Target, a bacterial ferredoxin: MAFNPVVDEGKCAGCEECVDVCPVDVYEMQEKNGKTVSVPVNAEECIGCDSCVEVCEEDAITVEEI

Starting nanobody (VHH): QVQLQESGGGLVQAGGSLRLSCAASGTSVEYNNGGWYRQAPGKEREFVATIVRYGKIEYADSVKGRFTISRDNAKNTVYLQMNSLKPEDTAVYYCAVYDFYYHRRRYWGQGTQVTVSS

Here is the predicted structure of the unmutated complex.
Amino acid sequence: MAFNPVVDEGKCAGCEECVDVCPVDVYEMQEKNGKTVSVPVNAEECIGCDSCVEVCEEDAITVEEI
Amino acid sequence: QVQLQESGGGLVQAGGSLRLSCAASGTSVEYNNGGWYRQAPGKEREFVATIVRYGKIEYADSVKGRFTISRDNAKNTVYLQMNSLKPEDTAVYYCAVYDFYYHRRRYWGQGTQVTVSS
């Protein structure tokens, strides 16, 4: 099964917890337009564990099965 | 203070089995995410297996069918059963726990050496 993690950059507060929780290093923090946001740079590695959704207090992350 | 202590590594012939243990203190394996990683000489650390706090288990493709992750909540311990070992499995194996509650960060053990001879 494949999974698609998506970050809503408007909601993201830049806390970096998704980077730390991900077992397969999907996310990287990047600066965009003066704001630090999480970017799913290795989305193809996502294993669908949903820990990133759970840890994000801003509800900025969704993970969909493809 | 969080401590993770791996044990069970050693030298084994190809085709053999080992069970690694990771005894945790200062964090809970039941309510947090456990996992195993490995690092062979000259290579980057790679994901092996995870057991997340709500029970989902995932493996790297290279170990599926041969390795089994589990936990014993009463002993606060995560296990990695490694069967059908190959020389390519030779690495230092690291236990990791991501703590959601008290620290919100991943903690690492010191590592245990697994050597698989042909």

The site combines helical target residues (Glu17, Asp20, Val21, Ser51, Glu54, Val55) with loops (Cys22 to Val24, Ile47 to Asp50, Glu57) and Phe3 on a strand. It offers hydrophobic patches among acidic side chains. The nanobody meets it with all three CDRs and framework residues Tyr37 and Phe47.

All structures and binding effects here come from prediction rather than experiment. Numbering is sequential along each chain, not an antibody scheme. Swaps are always in the binder, and each mutant is compared with the baseline, the best design so far.

## Tyr54His/Tyr98Trp/Arg104Ile

Tyr54 in CDR2 grazes target Glu54. In CDR3, Tyr98 rests on target Asp20, Val21 and Val55, while Arg104 salt-bridges target Glu17 and hydrogen-bonds to the Val55 backbone. Computed binding goes down, and no reliable pose emerges. Losing the charge pair or crowding position 98 could each be responsible.

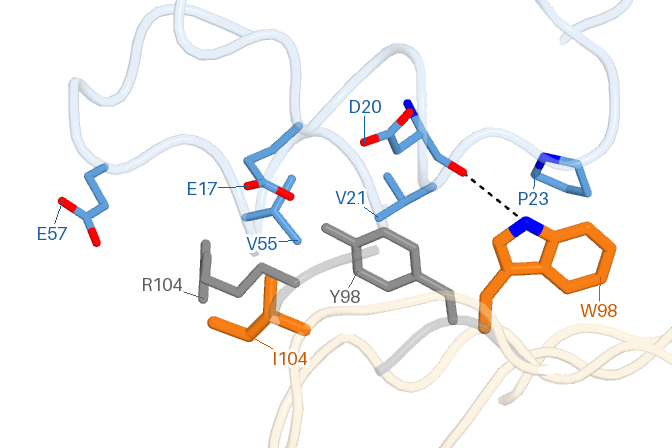
Tyr98Trp and Arg104Ile near target Glu17, Asp20, Val21 and Val55, with old side chains gray, new ones orange and target residues blue. Here and below, any dashes link polar atoms that lie close in one sampled model; the description keeps to bonds found in a majority of the models.

## Asn33Leu/Phe100Arg/Arg106Asn

Asn33 in CDR1 hydrogen-bonds to target Ser51. In CDR3, Phe100 covers target Val21 and Val55, and Arg106 bonds to the target backbone from Asp20 to Cys22. The modelled interface deteriorates, leaving the placement uncertain. A charge facing two valines looks unfavorable, but the three swaps cannot be separated.

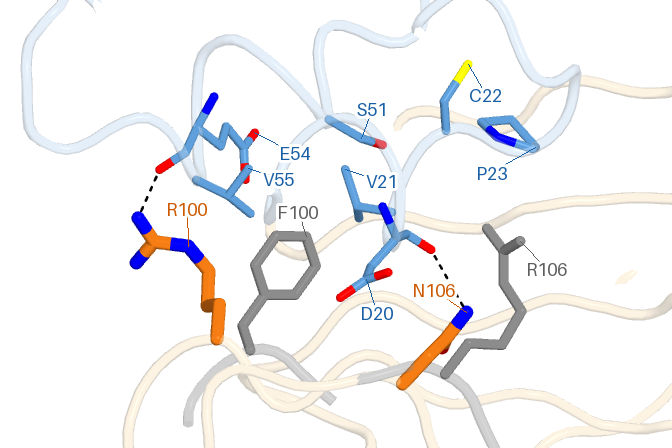
Phe100Arg and Arg106Asn near target Asp20, Val21, Cys22 and Val55.

## Tyr98Met/Phe100Val/Arg105Gly

Both aromatics lie against target Val21 and Val55, whereas Arg105 in CDR3 has no lasting partner. This mutant is expected to enhance affinity and becomes the baseline.

Met98 contacts target Asp20, Val21 and Pro23, Val100 adds target Ser51 and Glu54 to the two valines, and Gly105 skims target Asp20. Asn33 gains a bond to the target's Val21 backbone and Arg106 a salt bridge to its Asp25, although Tyr37 and Phe47 stop packing on its Pro23. Slimmer side chains may let CDR3 settle better, but no single swap can take the credit.

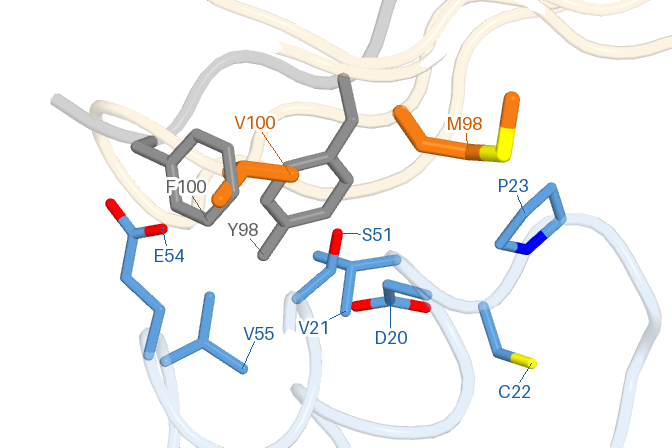
Phe100Val and Tyr98Met with target Val21, Pro23, Ser51 and Val55.

## Met98Leu

Met98 lies across target Asp20, Val21 and Pro23. With leucine, computed binding goes down. The Val21 and Pro23 contacts survive but Asp20 is lost, suggesting that a flexible, unbranched chain follows this surface better.

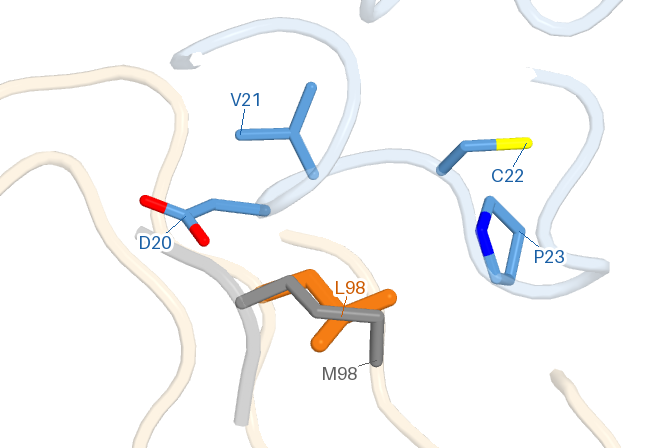
Met98Leu against target Asp20, Val21 and Pro23.

## Arg53Gly

Arg53 in CDR2 forms a salt bridge with target Glu54. Removing its side chain is expected to reduce affinity sharply, and the binder finds no convincing position. The charge pair probably matters, though glycine may also loosen the loop.

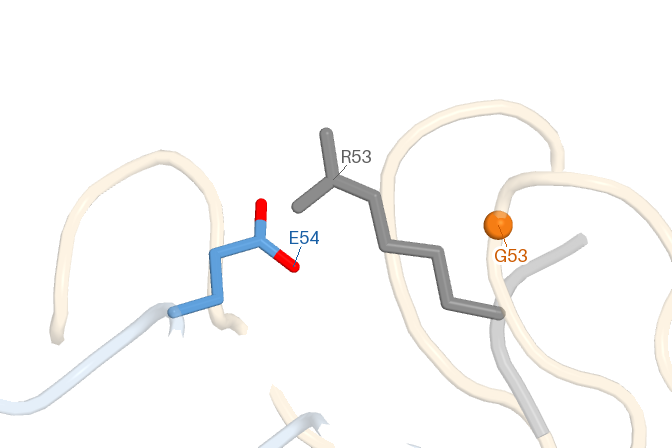
Arg53Gly opposite target Glu54.

## Asn33Tyr

Asn33 now bonds to both Ser51 and the Val21 backbone of the target. The modelled interface deteriorates badly. With no dependable pose to inspect, the likely explanation is that a large ring cannot reproduce the amide's short-range bonds.

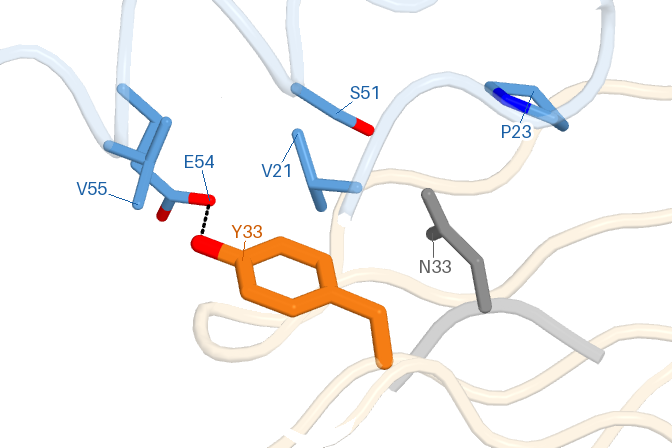
Asn33Tyr near target Val21 and Ser51.

## Val52Asp

Val52 in CDR2 sits against target Cys49. Computed binding goes down steeply with aspartate, and the docking becomes uncertain. Burying a carboxylate is costly, presumably more so against an acidic target.

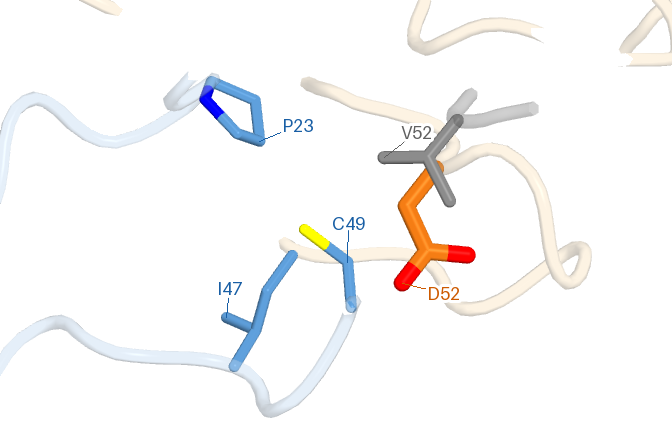
Val52Asp beside target Pro23, Ile47 and Cys49.

## Asn33Tyr/Arg53Asn/Met98Val

In the baseline, Asn33 bonds to target Val21 and Ser51, Arg53 pairs with target Glu54, and Met98 covers target Asp20, Val21 and Pro23. Together the swaps are expected to reduce affinity greatly.

The binder shifts. Tyr33 packs on target Val21, Ser51 and Val55 and bonds to Glu54, but Asn53 has no steady partner, Val98 misses target Pro23, and Val52 leaves target Cys49. The tyrosine's new contacts apparently cannot make up for the losses.

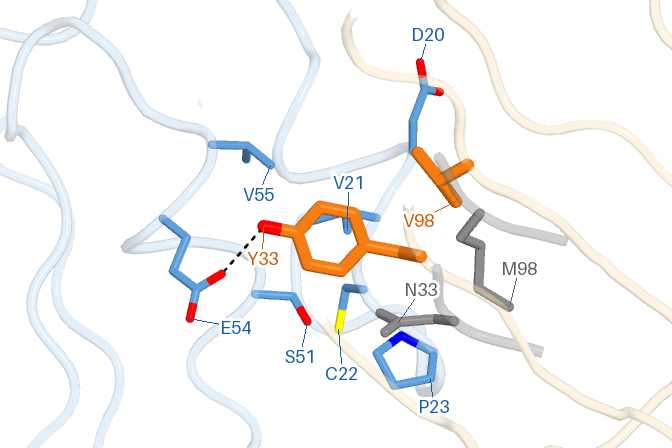
Asn33Tyr and Met98Val with target Val21, Pro23, Ser51 and Glu54.

## Asn33Asp/His103Tyr/Arg106Ser

Besides Asn33's bonds to target Val21 and Ser51, this touches two CDR3 residues. His103 bonds to target Glu17 and packs on Val55, while Arg106 holds target Asp25 and the backbone of Val19, Asp20 and Cys22. Computed binding goes far down, with no trustworthy pose. Adding a negative charge while removing a positive one plausibly suits this acidic surface poorly.

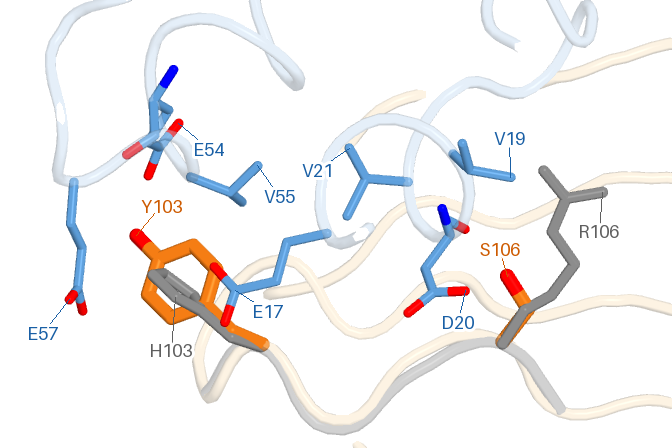
His103Tyr and Arg106Ser, overlaid on the baseline pose, near target Glu17, Asp20 and Val55.

## Lys56Val

Lys56 in CDR2 hydrogen-bonds to the backbone of target Ile47. The modelled interface is about as good with valine, so the baseline stays. Val56 only brushes Ile47, which suggests the bond contributes little.

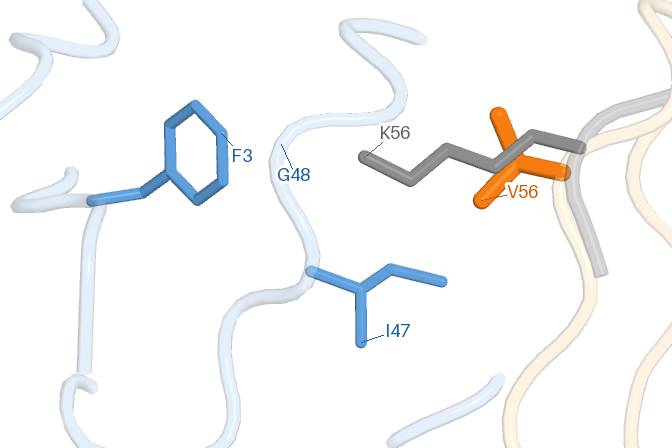
Lys56Val near target Ile47 and Gly48.

## Lys56His

Histidine replaces the same lysine and its bond to target Ile47. Computed binding is essentially unchanged, and lysine is kept. His56 packs against Ile47 instead, so this position seems tolerant.

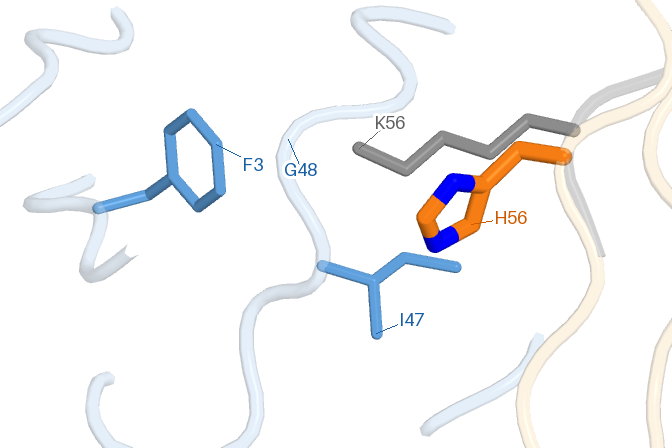
Lys56His near target Ile47 and Gly48.

## Asn33Leu

This time leucine alone replaces the amide that bonds to target Val21 and Ser51. A large drop in affinity is predicted, and no clear pose forms. Leucine is close to asparagine in size, so the missing hydrogen bonds are the likelier cause.

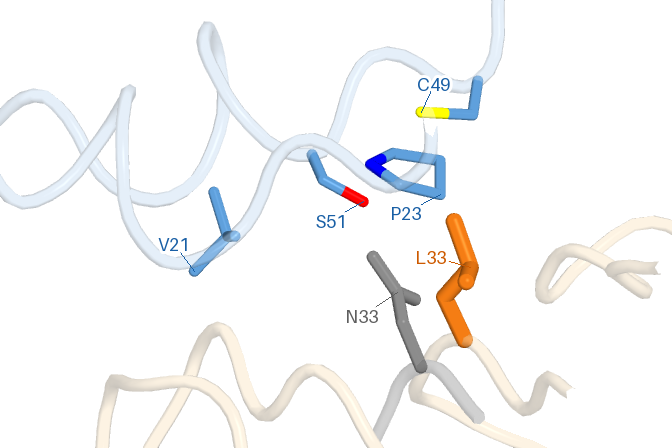
Asn33Leu near target Val21 and Ser51.

## Arg106Val

Arg106 engages target Asp25 and the backbone of Val19, Asp20 and Cys22. The modelled interface improves, and valine is carried forward.

The pose shifts, with Val106 packing on target Val21 and making a backbone-to-backbone hydrogen bond with Asp20. Asn33 trades target Val21 for Glu54, Tyr37 packs on target Pro23 rather than bonding to it, and Phe47 moves from target Val24 to Ile47. Valine favors an extended backbone, which may help the new pairing enough to outweigh the arginine's bonds.

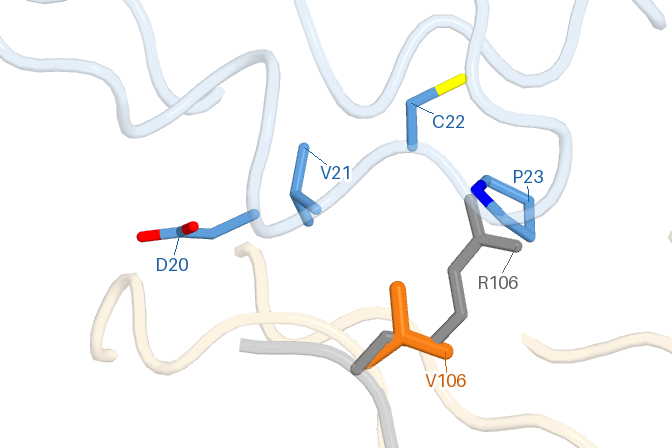
Arg106Val with target Asp20, Val21 and Pro23, the old binder overlaid on the new pose.

## Gly105Arg

Gly105 makes only glancing contact with target Asp20 and Val21. Restoring the original arginine is expected to enhance affinity, giving a new baseline.

Arg105 packs on target Asp20. Next door, Arg104 takes over from His103 at target Glu17 and Val55, regaining its salt bridge and backbone bond. The benefit may therefore be partly indirect, through a reorganized CDR3.

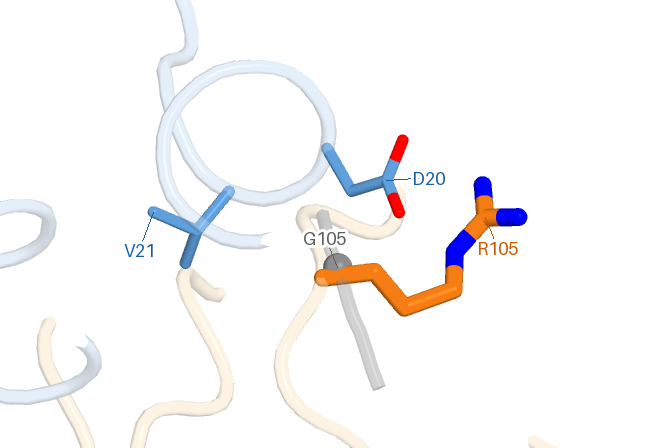
Gly105Arg beside target Asp20 and Val21.

## Asn33Met

Asn33 now bonds to target Ser51 and Glu54. With methionine the modelled interface deteriorates severely and has no settled pose. Flexibility does not appear to substitute for the amide's hydrogen bonds.

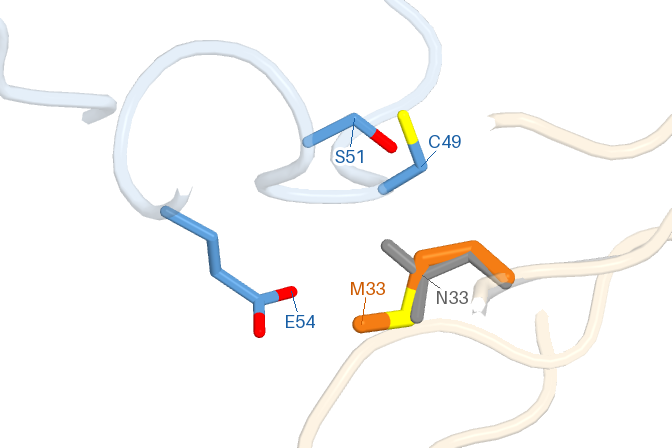
Asn33Met, overlaid on the baseline pose, near target Ser51 and Glu54.

## Glu58Ala/Met98Tyr/Val106Arg

Glu58 in CDR2 rests on target Phe3, and Met98 on target Pro23, Cys49 and Ser51. Val106 pairs with the target's Asp20 backbone and covers its Val21 and Pro23. Computed binding goes down heavily, without a reliable pose. The two bulky original residues may not fit the shifted arrangement, though losing Glu58 could also contribute.

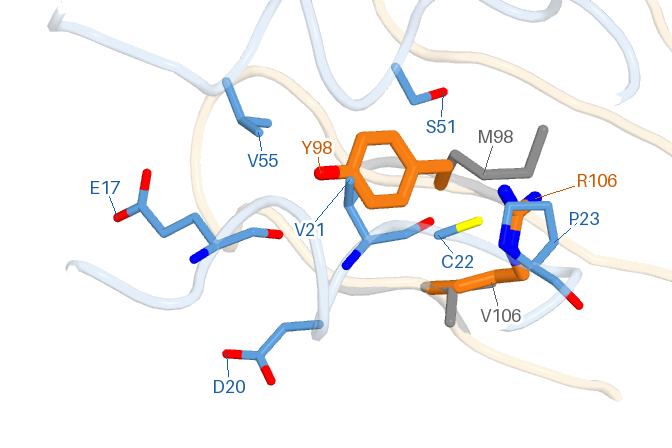
Met98Tyr and Val106Arg, overlaid on the baseline pose, near target Asp20, Val21 and Pro23.

## Asn33Leu/Tyr54Thr/Arg104Met

Asn33 bonds to target Ser51 and Glu54, and Tyr54 barely reaches the latter. Arg104 bridges target Glu17 and Glu57 and bonds to the Val55 backbone. The mutant is expected to reduce affinity substantially, and its placement is unresolved. Asn33Leu was very damaging alone on an earlier baseline, so the cost of losing Arg104 cannot be read from this.

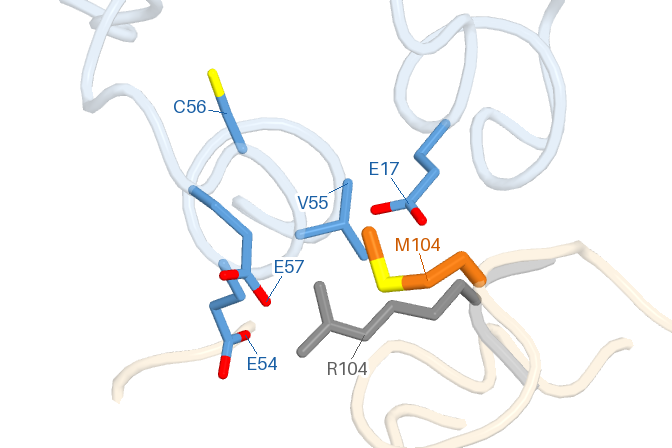
Arg104Met, overlaid on the baseline pose, near target Glu17, Val55 and Glu57.

## Val100Ile

Val100 packs on target Ser51, Glu54 and Val55. Computed binding holds roughly level, and valine stays. Isoleucine touches the same residues, while Lys56 loses a salt bridge to target Asp50. There seems to be room for the extra carbon but no reward for it.

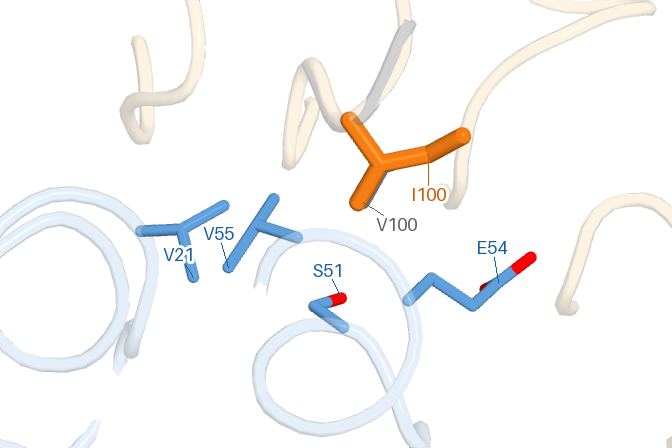
Val100Ile against target Ser51, Glu54 and Val55.

## Thr50Met

Thr50 in CDR2 only lightly touches target Ile47 and Cys49. The modelled interface deteriorates drastically, and no credible pose remains. Such faint contacts do not explain this, though methionine may simply lack room.

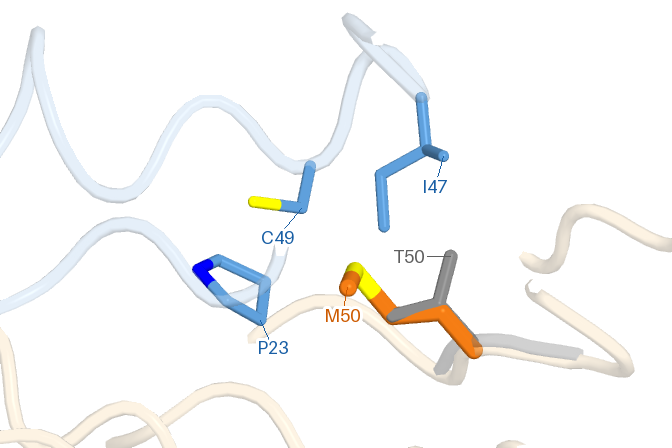
Thr50Met, overlaid on the baseline pose, near target Pro23, Ile47 and Cys49.

## What the predictions favor

The best design is Tyr98Met/Phe100Val/Arg106Val, with position 105 back at arginine: QVQLQESGGGLVQAGGSLRLSCAASGTSVEYNNGGWYRQAPGKEREFVATIVRYGKIEYADSVKGRFTISRDNAKNTVYLQMNSLKPEDTAVYYCAVMDVYYHRRVYWGQGTQVTVSS

Its interface is confidently modelled, and its predicted binding is far better than that of the start.

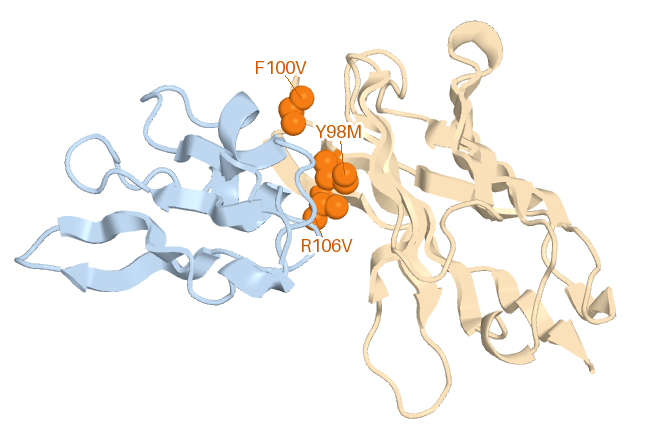
The final complex, with the target pale blue, the binder pale orange and side chains that differ from the start as orange spheres.

The predictions favor modest hydrophobic side chains at the center: Met98 over target Pro23, Cys49 and Ser51, valine or isoleucine at 100 against target Val55, Val52 on target Cys49, and Val106 on target Val21 with its backbone bonded to Asp20. Framework Tyr37, Phe47 and Trp108 complete the packing around target Pro23 and Ile47.

Among the polar positions, Asn33 has the strongest support, bonding to target Ser51 and Glu54. Arginines suit the acidic surroundings: Arg53 at target Glu54, Arg105 at target Asp20, and Arg104 at target Glu17 and Glu57, although Arg104 is never changed alone. Position 56 accepts lysine, valine or histidine.

The modelled results argue against bulky or nonpolar replacements at 33, a negative charge at 52, stripping the side chain from 53, leucine at 98 and methionine at 50.